Designing a minibinder against a clostridial DUF4304 protein

An exposed edge of a β-sheet poses a twofold chemical problem: a partner must satisfy its backbone hydrogen-bonding groups while fitting side chains to the different surfaces above and below the sheet. Here the edge belonged to a DUF4304 domain-containing protein from Clostridia, and the partner was a 63-residue minibinder. No binding was measured for this account; every structure and outcome was computed.

Target sequence: MRKLIDAEVTLQTMKLVQMGAKVQVISSKMCYVKFDLSGFKVEYAYNINKHGNYFLERIAPYPLPLREFDREEAVIDIIAIDLEQFKNAIKSHNIEDFININRKLTQTIKKFEDLFLYYNVPTVENELIFNKLQEIDDEIELVKRTAQRIYFKKEPENL

Starting binder: DVDDLKIGEAIVYLSSVPIKDDDGNDVEIVVLQIFTKDKDGKIRKRVIIFKVKNGKLERLYVS

Predicted structure:
């Protein structure tokens, strides 16, 4: 377990050194919290630091960086909001579809990155892929206009 | 401290926590926050999250 962690850290630091950086590695501990919402698991990892960087990551149901903290807001308040939104969404019979779609989007991002890193992608295929992404965005907007809103304590940041 | 980062320097924050998964297996969750300061004086951040279980590393997120 520690060997794999050390190998990955070494890989990342060697990349930085190859780019000409002087690298300092700083170790810290983090907190991990699990919530069970009637069988539905929501899990977070976070760091609290008086003088350094803070982070908050949702690990389950799917990984997402939620916040970096350079402000006064407590990490617990952000978790409470996120958890309240999941409690609300669980009442929807569509929670499994939500999770599946988010996992698929993450997989597609990874596929697209590999495509560009390993292949010389033709311009026409780039345009086709972009247009399909636009179709997805259009469907999201259509749903926003036509579906019943279920959470009103906060405005969406990205919709 | 990231605010004190000089051009050509990098800081890697390594955060980890051992946990038990739902089956009682030992798992370690690891977060790397990588800060660099490029020639323009801009601080850039990269985040890597991974899980180590049963001698296998799984990357959960890379920014």
């Amino acid at each position: 377990m520690r060997k794999l962690i050390d190998a990955e850290v070494t890989l990342q630091t060697m990349k930085l050194v190859q780019m000409g950086a002087k690298v300092q590695v700083i170790s810290s501990k983090m907190c991990y919290v699990k919530f069970d919402l009637s069988g539905f698991k929501v899990e977070y990892a976070y760091n609290i630091n008086k003088h350094g960087n803070y982070f908050l990551e949702r690990i389950a149901p799917y990984p997402l960086p939620l916040r970096e903290f350079d402000r006064e807001e407590a990490v617990i308040d952000i978790i409470a909001i996120d958890l309240e939104q999941f409690k609300n969404a669980i009442k929807s019979h569509n929670i499994e579809d939500f999770i599946n779609i988010n996992r698929k989007l993450t997989q597609t991002i990874k596929k697209f990155e590999d495509l560009f890193l390993y292949y010389n992608v033709p311009t026409v295929e780039n345009e086709l892929i972009f247009n399909k992404l636009q179709e997805i965005d259009d469907e999201i907007e259509l749903v926003k206009r036509t579906a019943q809103r279920i959470y009103f304590k906060k405005e969406p940041e990205n919709l | 401290d990231v605010d004190d980062l000089k051009i050509g320097e990098a800081i890697v924050y390594l955060s980890s926590v051992p946990i038990k998964d739902d089956d009682g297996n030992d798992v370690e969750i690891v977060v790397l926050q990588i800060f660099t300061k490029d020639k323009d004086g801009k601080i850039r951040k990269r985040v890597i999250i991974f899980k180590v279980k049963n001698g296998k590393l799984e990357r959960l997120y890379v920014s």

In the starting model, the binder's first strand paired with target K22, Q24, I26 and S28. On one side, binder side chains met a target helix bearing I5, E8, V9, Q12 and L16. On the other, they lay across the target's sheet, including M30, Y32 and F55. Edits below use binder numbering, and each variant was compared with the current lead, initially this starting design.

Variant 1. D3→T + Q33→H shifted predicted binding favorably. Loop position 3 made no steady target contact before or after. On the second strand, H33 kept the glutamine's contact with target F55 and added a hydrogen bond to target E57, a natural partner for an imidazole NH. Binder Y13 and F35 also settled against F55. The histidine was the likelier contributor, though it was not tested alone. Both edits were carried forward.

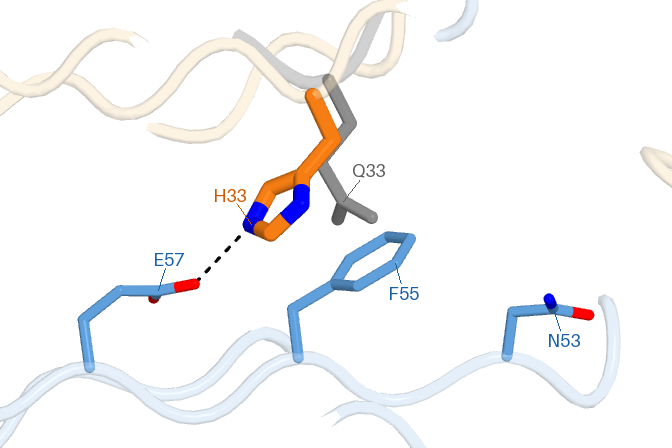
Q33→H near target N53, F55 and E57, with the old side chain in gray, the new one in orange and target residues in blue. The close-ups each come from a single predicted structure, whose polar contacts are dashed; the text counts only contacts that most of the models share.

Variant 2. When V12→I was introduced, predicted binding was essentially unchanged. On the pairing strand, valine had touched target V25, while isoleucine also reached Q12, T13, L16 and V23, with the backbone hydrogen bonds intact. Binder A10 lost contact with target V23, but it was unclear why the broader packing brought no benefit. The edit was not kept.

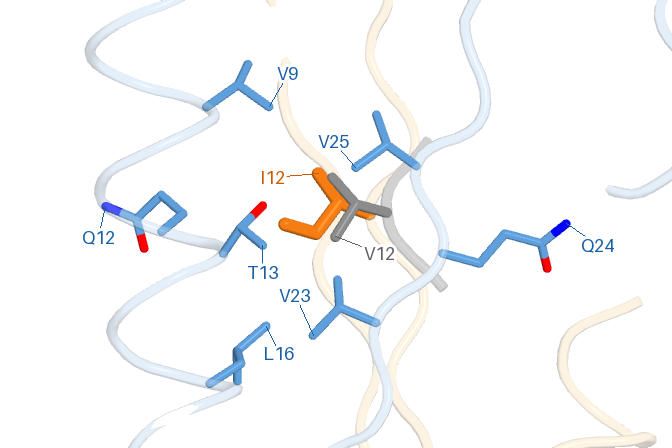
V12→I among target V9, Q12, T13, L16, V23, Q24 and V25.

Variant 3. V12→I + V31→T left the binder's modelled hold tighter than the current lead's. I12 again bridged the target's helix and edge strand. On the second strand, T31 still touched target M30 but gave up the valine's contact with E57. Since V12→I alone had been neutral, the gain presumably came from the threonine or the combination, though the contacts did not show how. Both edits joined the current lead.

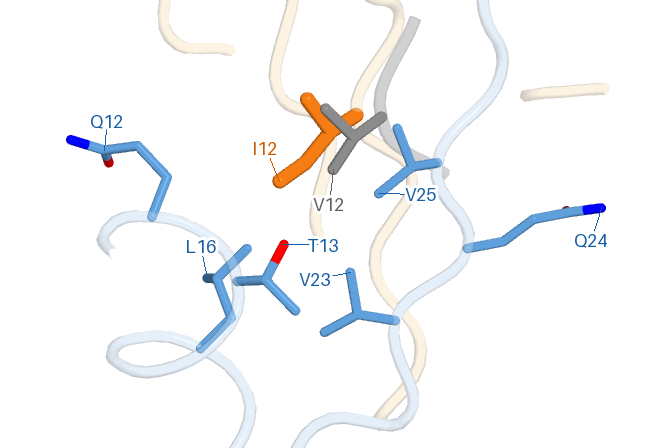
V12→I beside target Q12, T13, L16, V23, Q24 and V25.

Variant 4. For Y13→D + L14→V + K20→A + F35→L, the verdict was a large predicted loss. The complex could not be modelled with confidence, so there were no new contacts to read. Previously, binder Y13 had covered target I26, N53 and F55, L14 had touched V9, F35 had touched F55, and K20 had made a backbone hydrogen bond to K34. Shrinking these side chains and putting a charge beside a nonpolar patch may have been too much together. The variant was dropped.

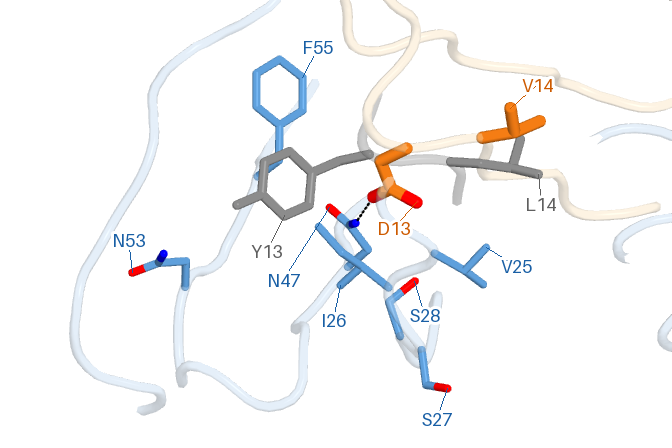
L14→V and Y13→D near target V25, I26, S27, S28, N47, N53 and F55.

Variant 5. With F35→L + Y61→R, the binder's engagement was predicted to be impaired. Leucine at 35 lost the phenylalanine's contact with target F55, perhaps through its shorter reach. On the fourth strand, R61 still lay against target P63 and P65, though without the aromatic face that often suits proline rings. Binder D22 also lost its salt bridge to target K41. Either edit could have been responsible, and neither was kept.

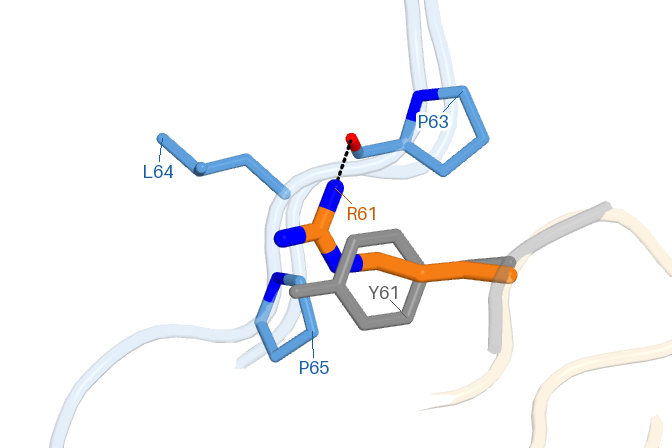
Y61→R beside target P63, L64 and P65.

Variant 6. Y13→S + K56→R shifted computed binding unfavorably. Serine retained the contact with target I26 but lost the tyrosine's packing against N53 and F55 and its hydrogen bond to N53. Position 56 only grazed target L4 as either residue, so the missing ring was the more plausible cause. The current lead stood.

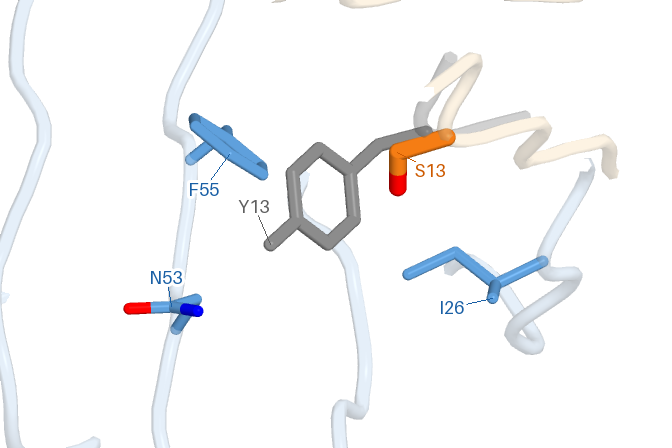
Y13→S facing target I26, N53 and F55.

Variant 7. When Y13→L + L14→H was introduced, predicted binding weakened. L13 preserved contact with target I26 and F55 but not N53. H14 kept its backbone pairing and its contact with target V9, and added I5 and S27. A polar ring may have suited those largely aliphatic neighbors less well than leucine, although the two edits could not be separated. Both were discarded.

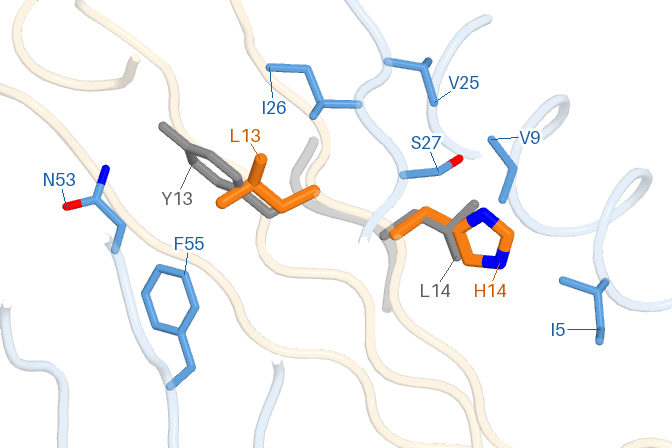
L14→H and Y13→L near target I5, V9, V25, I26, S27, N53 and F55.

Variant 8. A10→W left the modelled hold looser. Alanine had contributed backbone hydrogen bonds to target K22 and Q24; tryptophan kept these and pressed against L16 and V23. However, binder I12 lost target Q12 and L16, and binder I11 lost target I26. The indole seemed to take up space at its neighbors' expense, and A10 stayed.

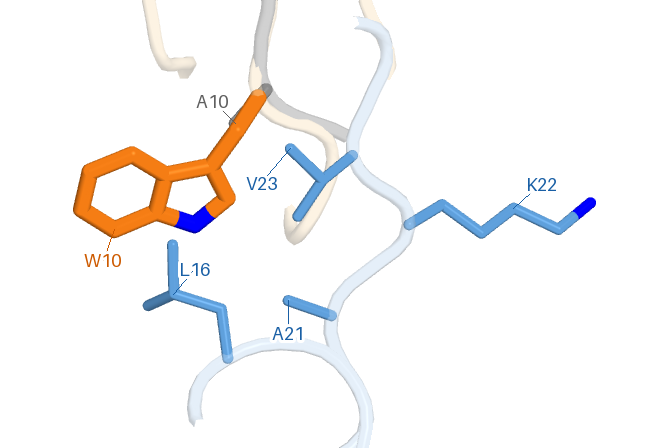
A10→W beside target L16, A21, K22 and V23.

Variant 9. The verdict on A10→I + L14→R was a large predicted loss. I10 reached target T13, L16, A21 and V23, while binder I11 and I12 lost the same contacts as with tryptophan. R14 gave up the leucine's contact with target V9, touched V25 and formed a salt bridge with D6, but also came near the positively charged R2. Crowding and repulsion may both have contributed. Neither edit was retained.

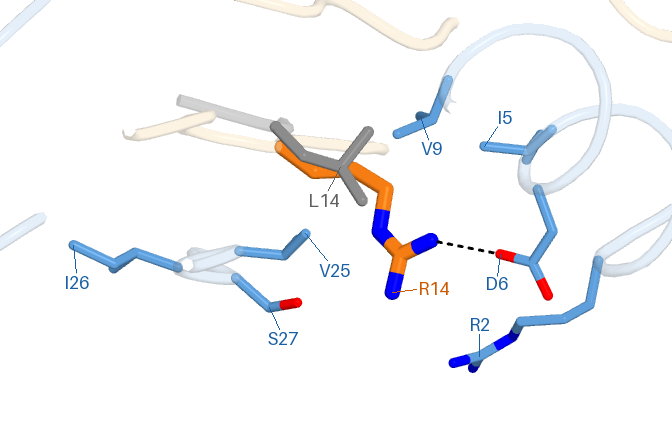
L14→R among target R2, I5, D6, V9, V25, I26 and S27.

Variant 10. Taking on A10→V + I29→Y + V30→L + F50→M was predicted to impair engagement. V10 touched target V23, and once more binder I12 lost Q12 and L16. On the second strand, Y29 added target I59 to its contact with Y32, and L30 stayed on I5. On the third, M50 kept target E8 but lost I5. No single edit could be blamed, though the recurring disturbance of I12 suggested little room at position 10. The variant was set aside.

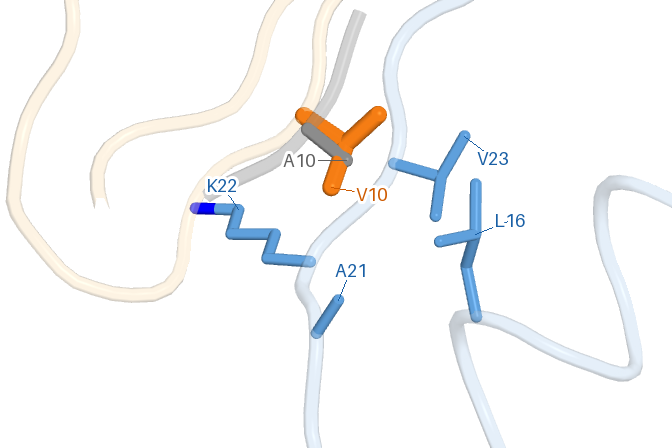
A10→V beside target L16, A21, K22 and V23.

Variant 11. V2→I, placed in the current lead, shifted predicted binding favorably. In the binder's N-terminal loop, valine had only brushed target N53, whereas isoleucine rested against it. One extra carbon apparently closed a gap at the rim of the interface. This isolated edit was carried forward.

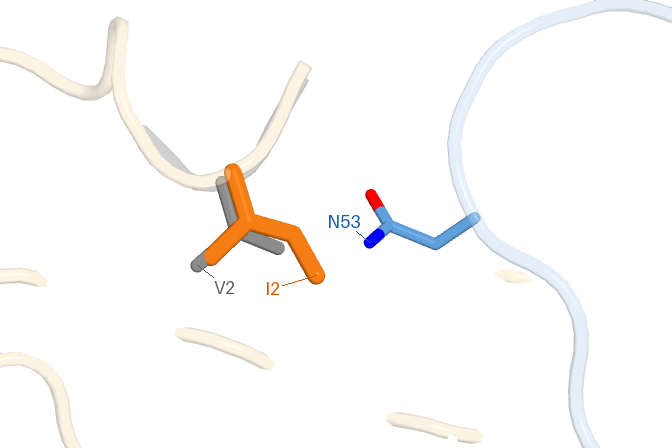
V2→I next to target N53.

Variant 12. When S16→I + F50→N was introduced, predicted binding weakened sharply. I16, on the first strand, touched target I5 but lacked the serine's backbone hydrogen bond to M30. N50 lost target I5 and scarcely reached E8, both of which the phenylalanine had covered. Binder I2 also moved from target N53 to F69. Removing a ring from the helix surface while adding bulk nearby may have unsettled the fit. Both edits were dropped.

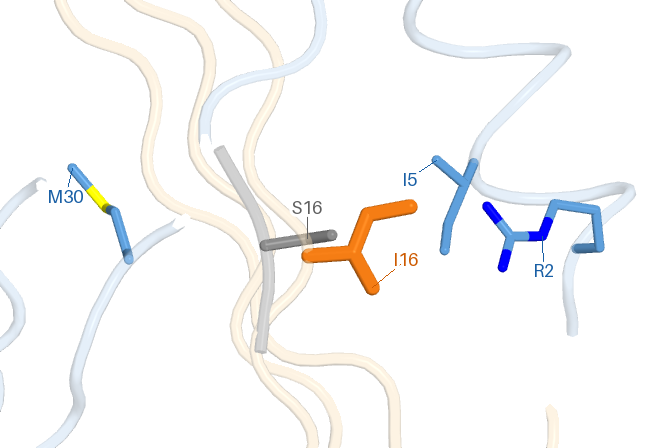
S16→I near target R2, I5 and M30.

Variant 13. V52→L + Y61→R left the modelled hold far looser. On the third strand, L52 kept target M1 but traded L4 for I5. R61 formed a salt bridge with target E57 and kept P65, but lost P63. Elsewhere, binder I2 lost target N53, S16 lost its hydrogen bond to M30, and D22 lost its salt bridge to K41. Such scattered losses suggested a wider shift that the new charge pair could not offset. The current lead remained.

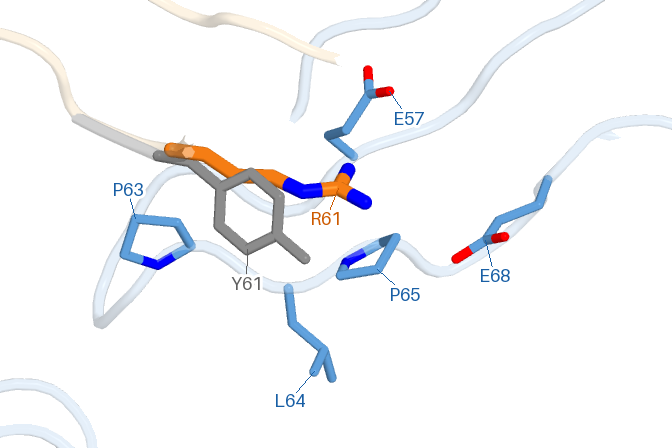
Y61→R near target E57, P63, L64, P65 and E68.

Variant 14. For I12→L + L14→M + I19→V + F35→Y, the verdict was a predicted loss. Backbone pairing survived, but L12 lost target Q12, L16 and V23, keeping V25, and M14 lost V9. V19 still touched target Y32, while Y35 kept F55 and added a hydrogen bond to E68. Thinner packing against the helix was a plausible cause, suggesting that shape mattered even among similar nonpolar residues. None of the edits was kept.

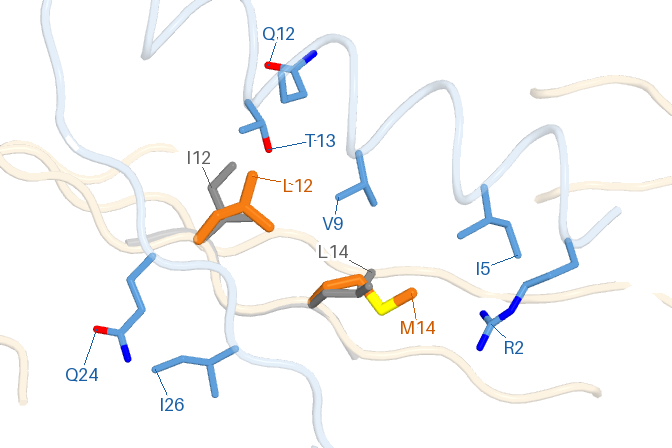
I12→L and L14→M among target R2, I5, V9, Q12, T13, Q24 and I26.

Variant 15. With S16→A + P18→D + V30→A + F50→Y, engagement was predicted to be enhanced. A16 touched target R2 but lacked the backbone hydrogen bond to M30, so that bond appeared dispensable. D18 skimmed target M1 and R2, where proline had made no steady contact, and the smaller A30 still met I5. Y50 preserved the ring's packing on target I5 and E8 and added a hydrogen bond to E8. That bond offered an attractive explanation, but no edit was isolated. All were carried forward.

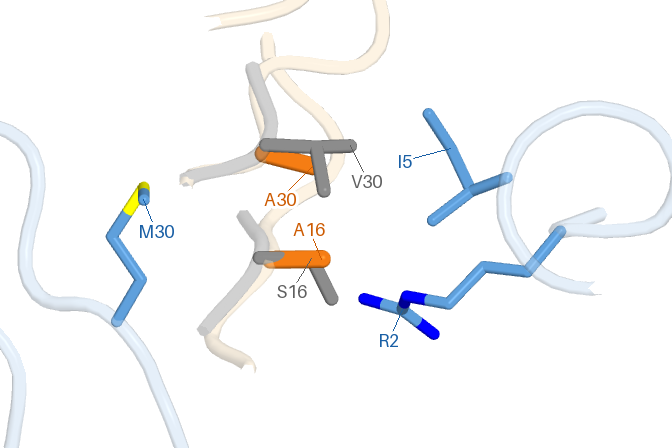
S16→A and V30→A near target R2, I5 and M30.

Variant 16. I2→V + L57→Y shifted computed binding unfavorably. Valine again only brushed target N53, reversing variant 11. On the fourth strand, leucine had rested on target L4, whereas tyrosine merely grazed L4 and E8, and binder V52 lost L4 too. The reversal probably explained at least part of the decline. Neither edit was kept.

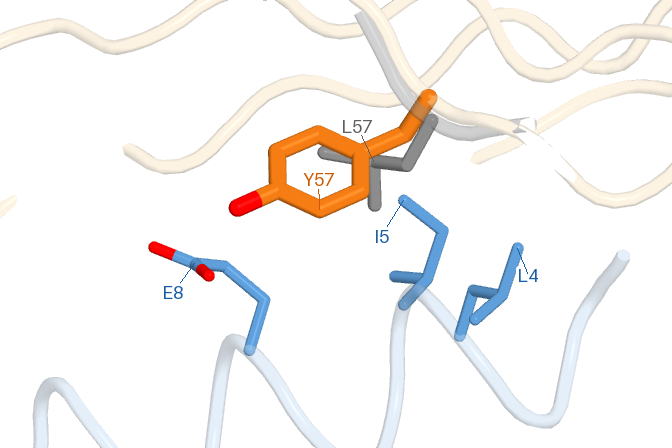
L57→Y beside target L4, I5 and E8.

The best design overall was variant 15, carrying V2→I + D3→T + V12→I + S16→A + P18→D + V30→A + V31→T + Q33→H + F50→Y. It was predicted to bind far better than the starting design, with a confidently modelled interface.

Final binder: DITDLKIGEAIIYLSAVDIKDDDGNDVEIATLHIFTKDKDGKIRKRVIIYKVKNGKLERLYVS

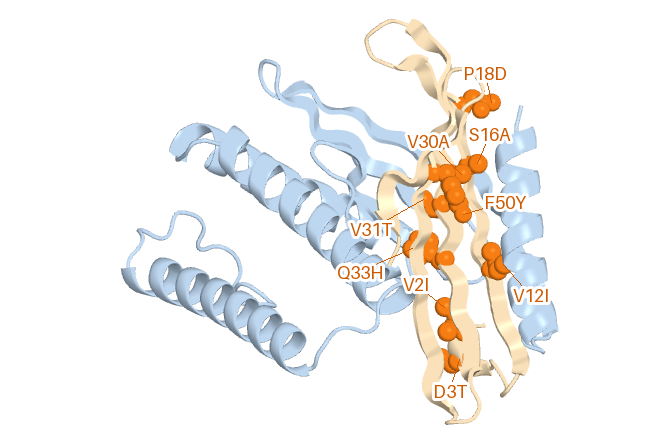
The whole final complex, with the target in pale blue, the binder in pale orange and side chains that differ from the start as orange spheres.

The predictions favored a binder whose positions 8, 10, 12 and 14 paired with the target's edge strand from K22 to S28. Facing the target helix, they favored a small alanine at binder position 10, a β-branched residue at 12, leucine at 14 and an aromatic ring at 50, with tyrosine able to bond to target E8. Over the target sheet, the preferred design placed binder Y13, H33 and F35 around target F55, with H33 bonding to E57. At the rim, it set binder I2 against target N53 and Y61 against target P63 and P65.

The predictions argued against extra bulk at binder position 10, polar or charged residues at 14, and removal of the rings at 13, 35, 50 and 61. Only A10→W among these was tested alone, so the other cautions remained inferences. Added contacts or salt bridges did not reliably improve predicted binding, especially when neighboring residues lost their own.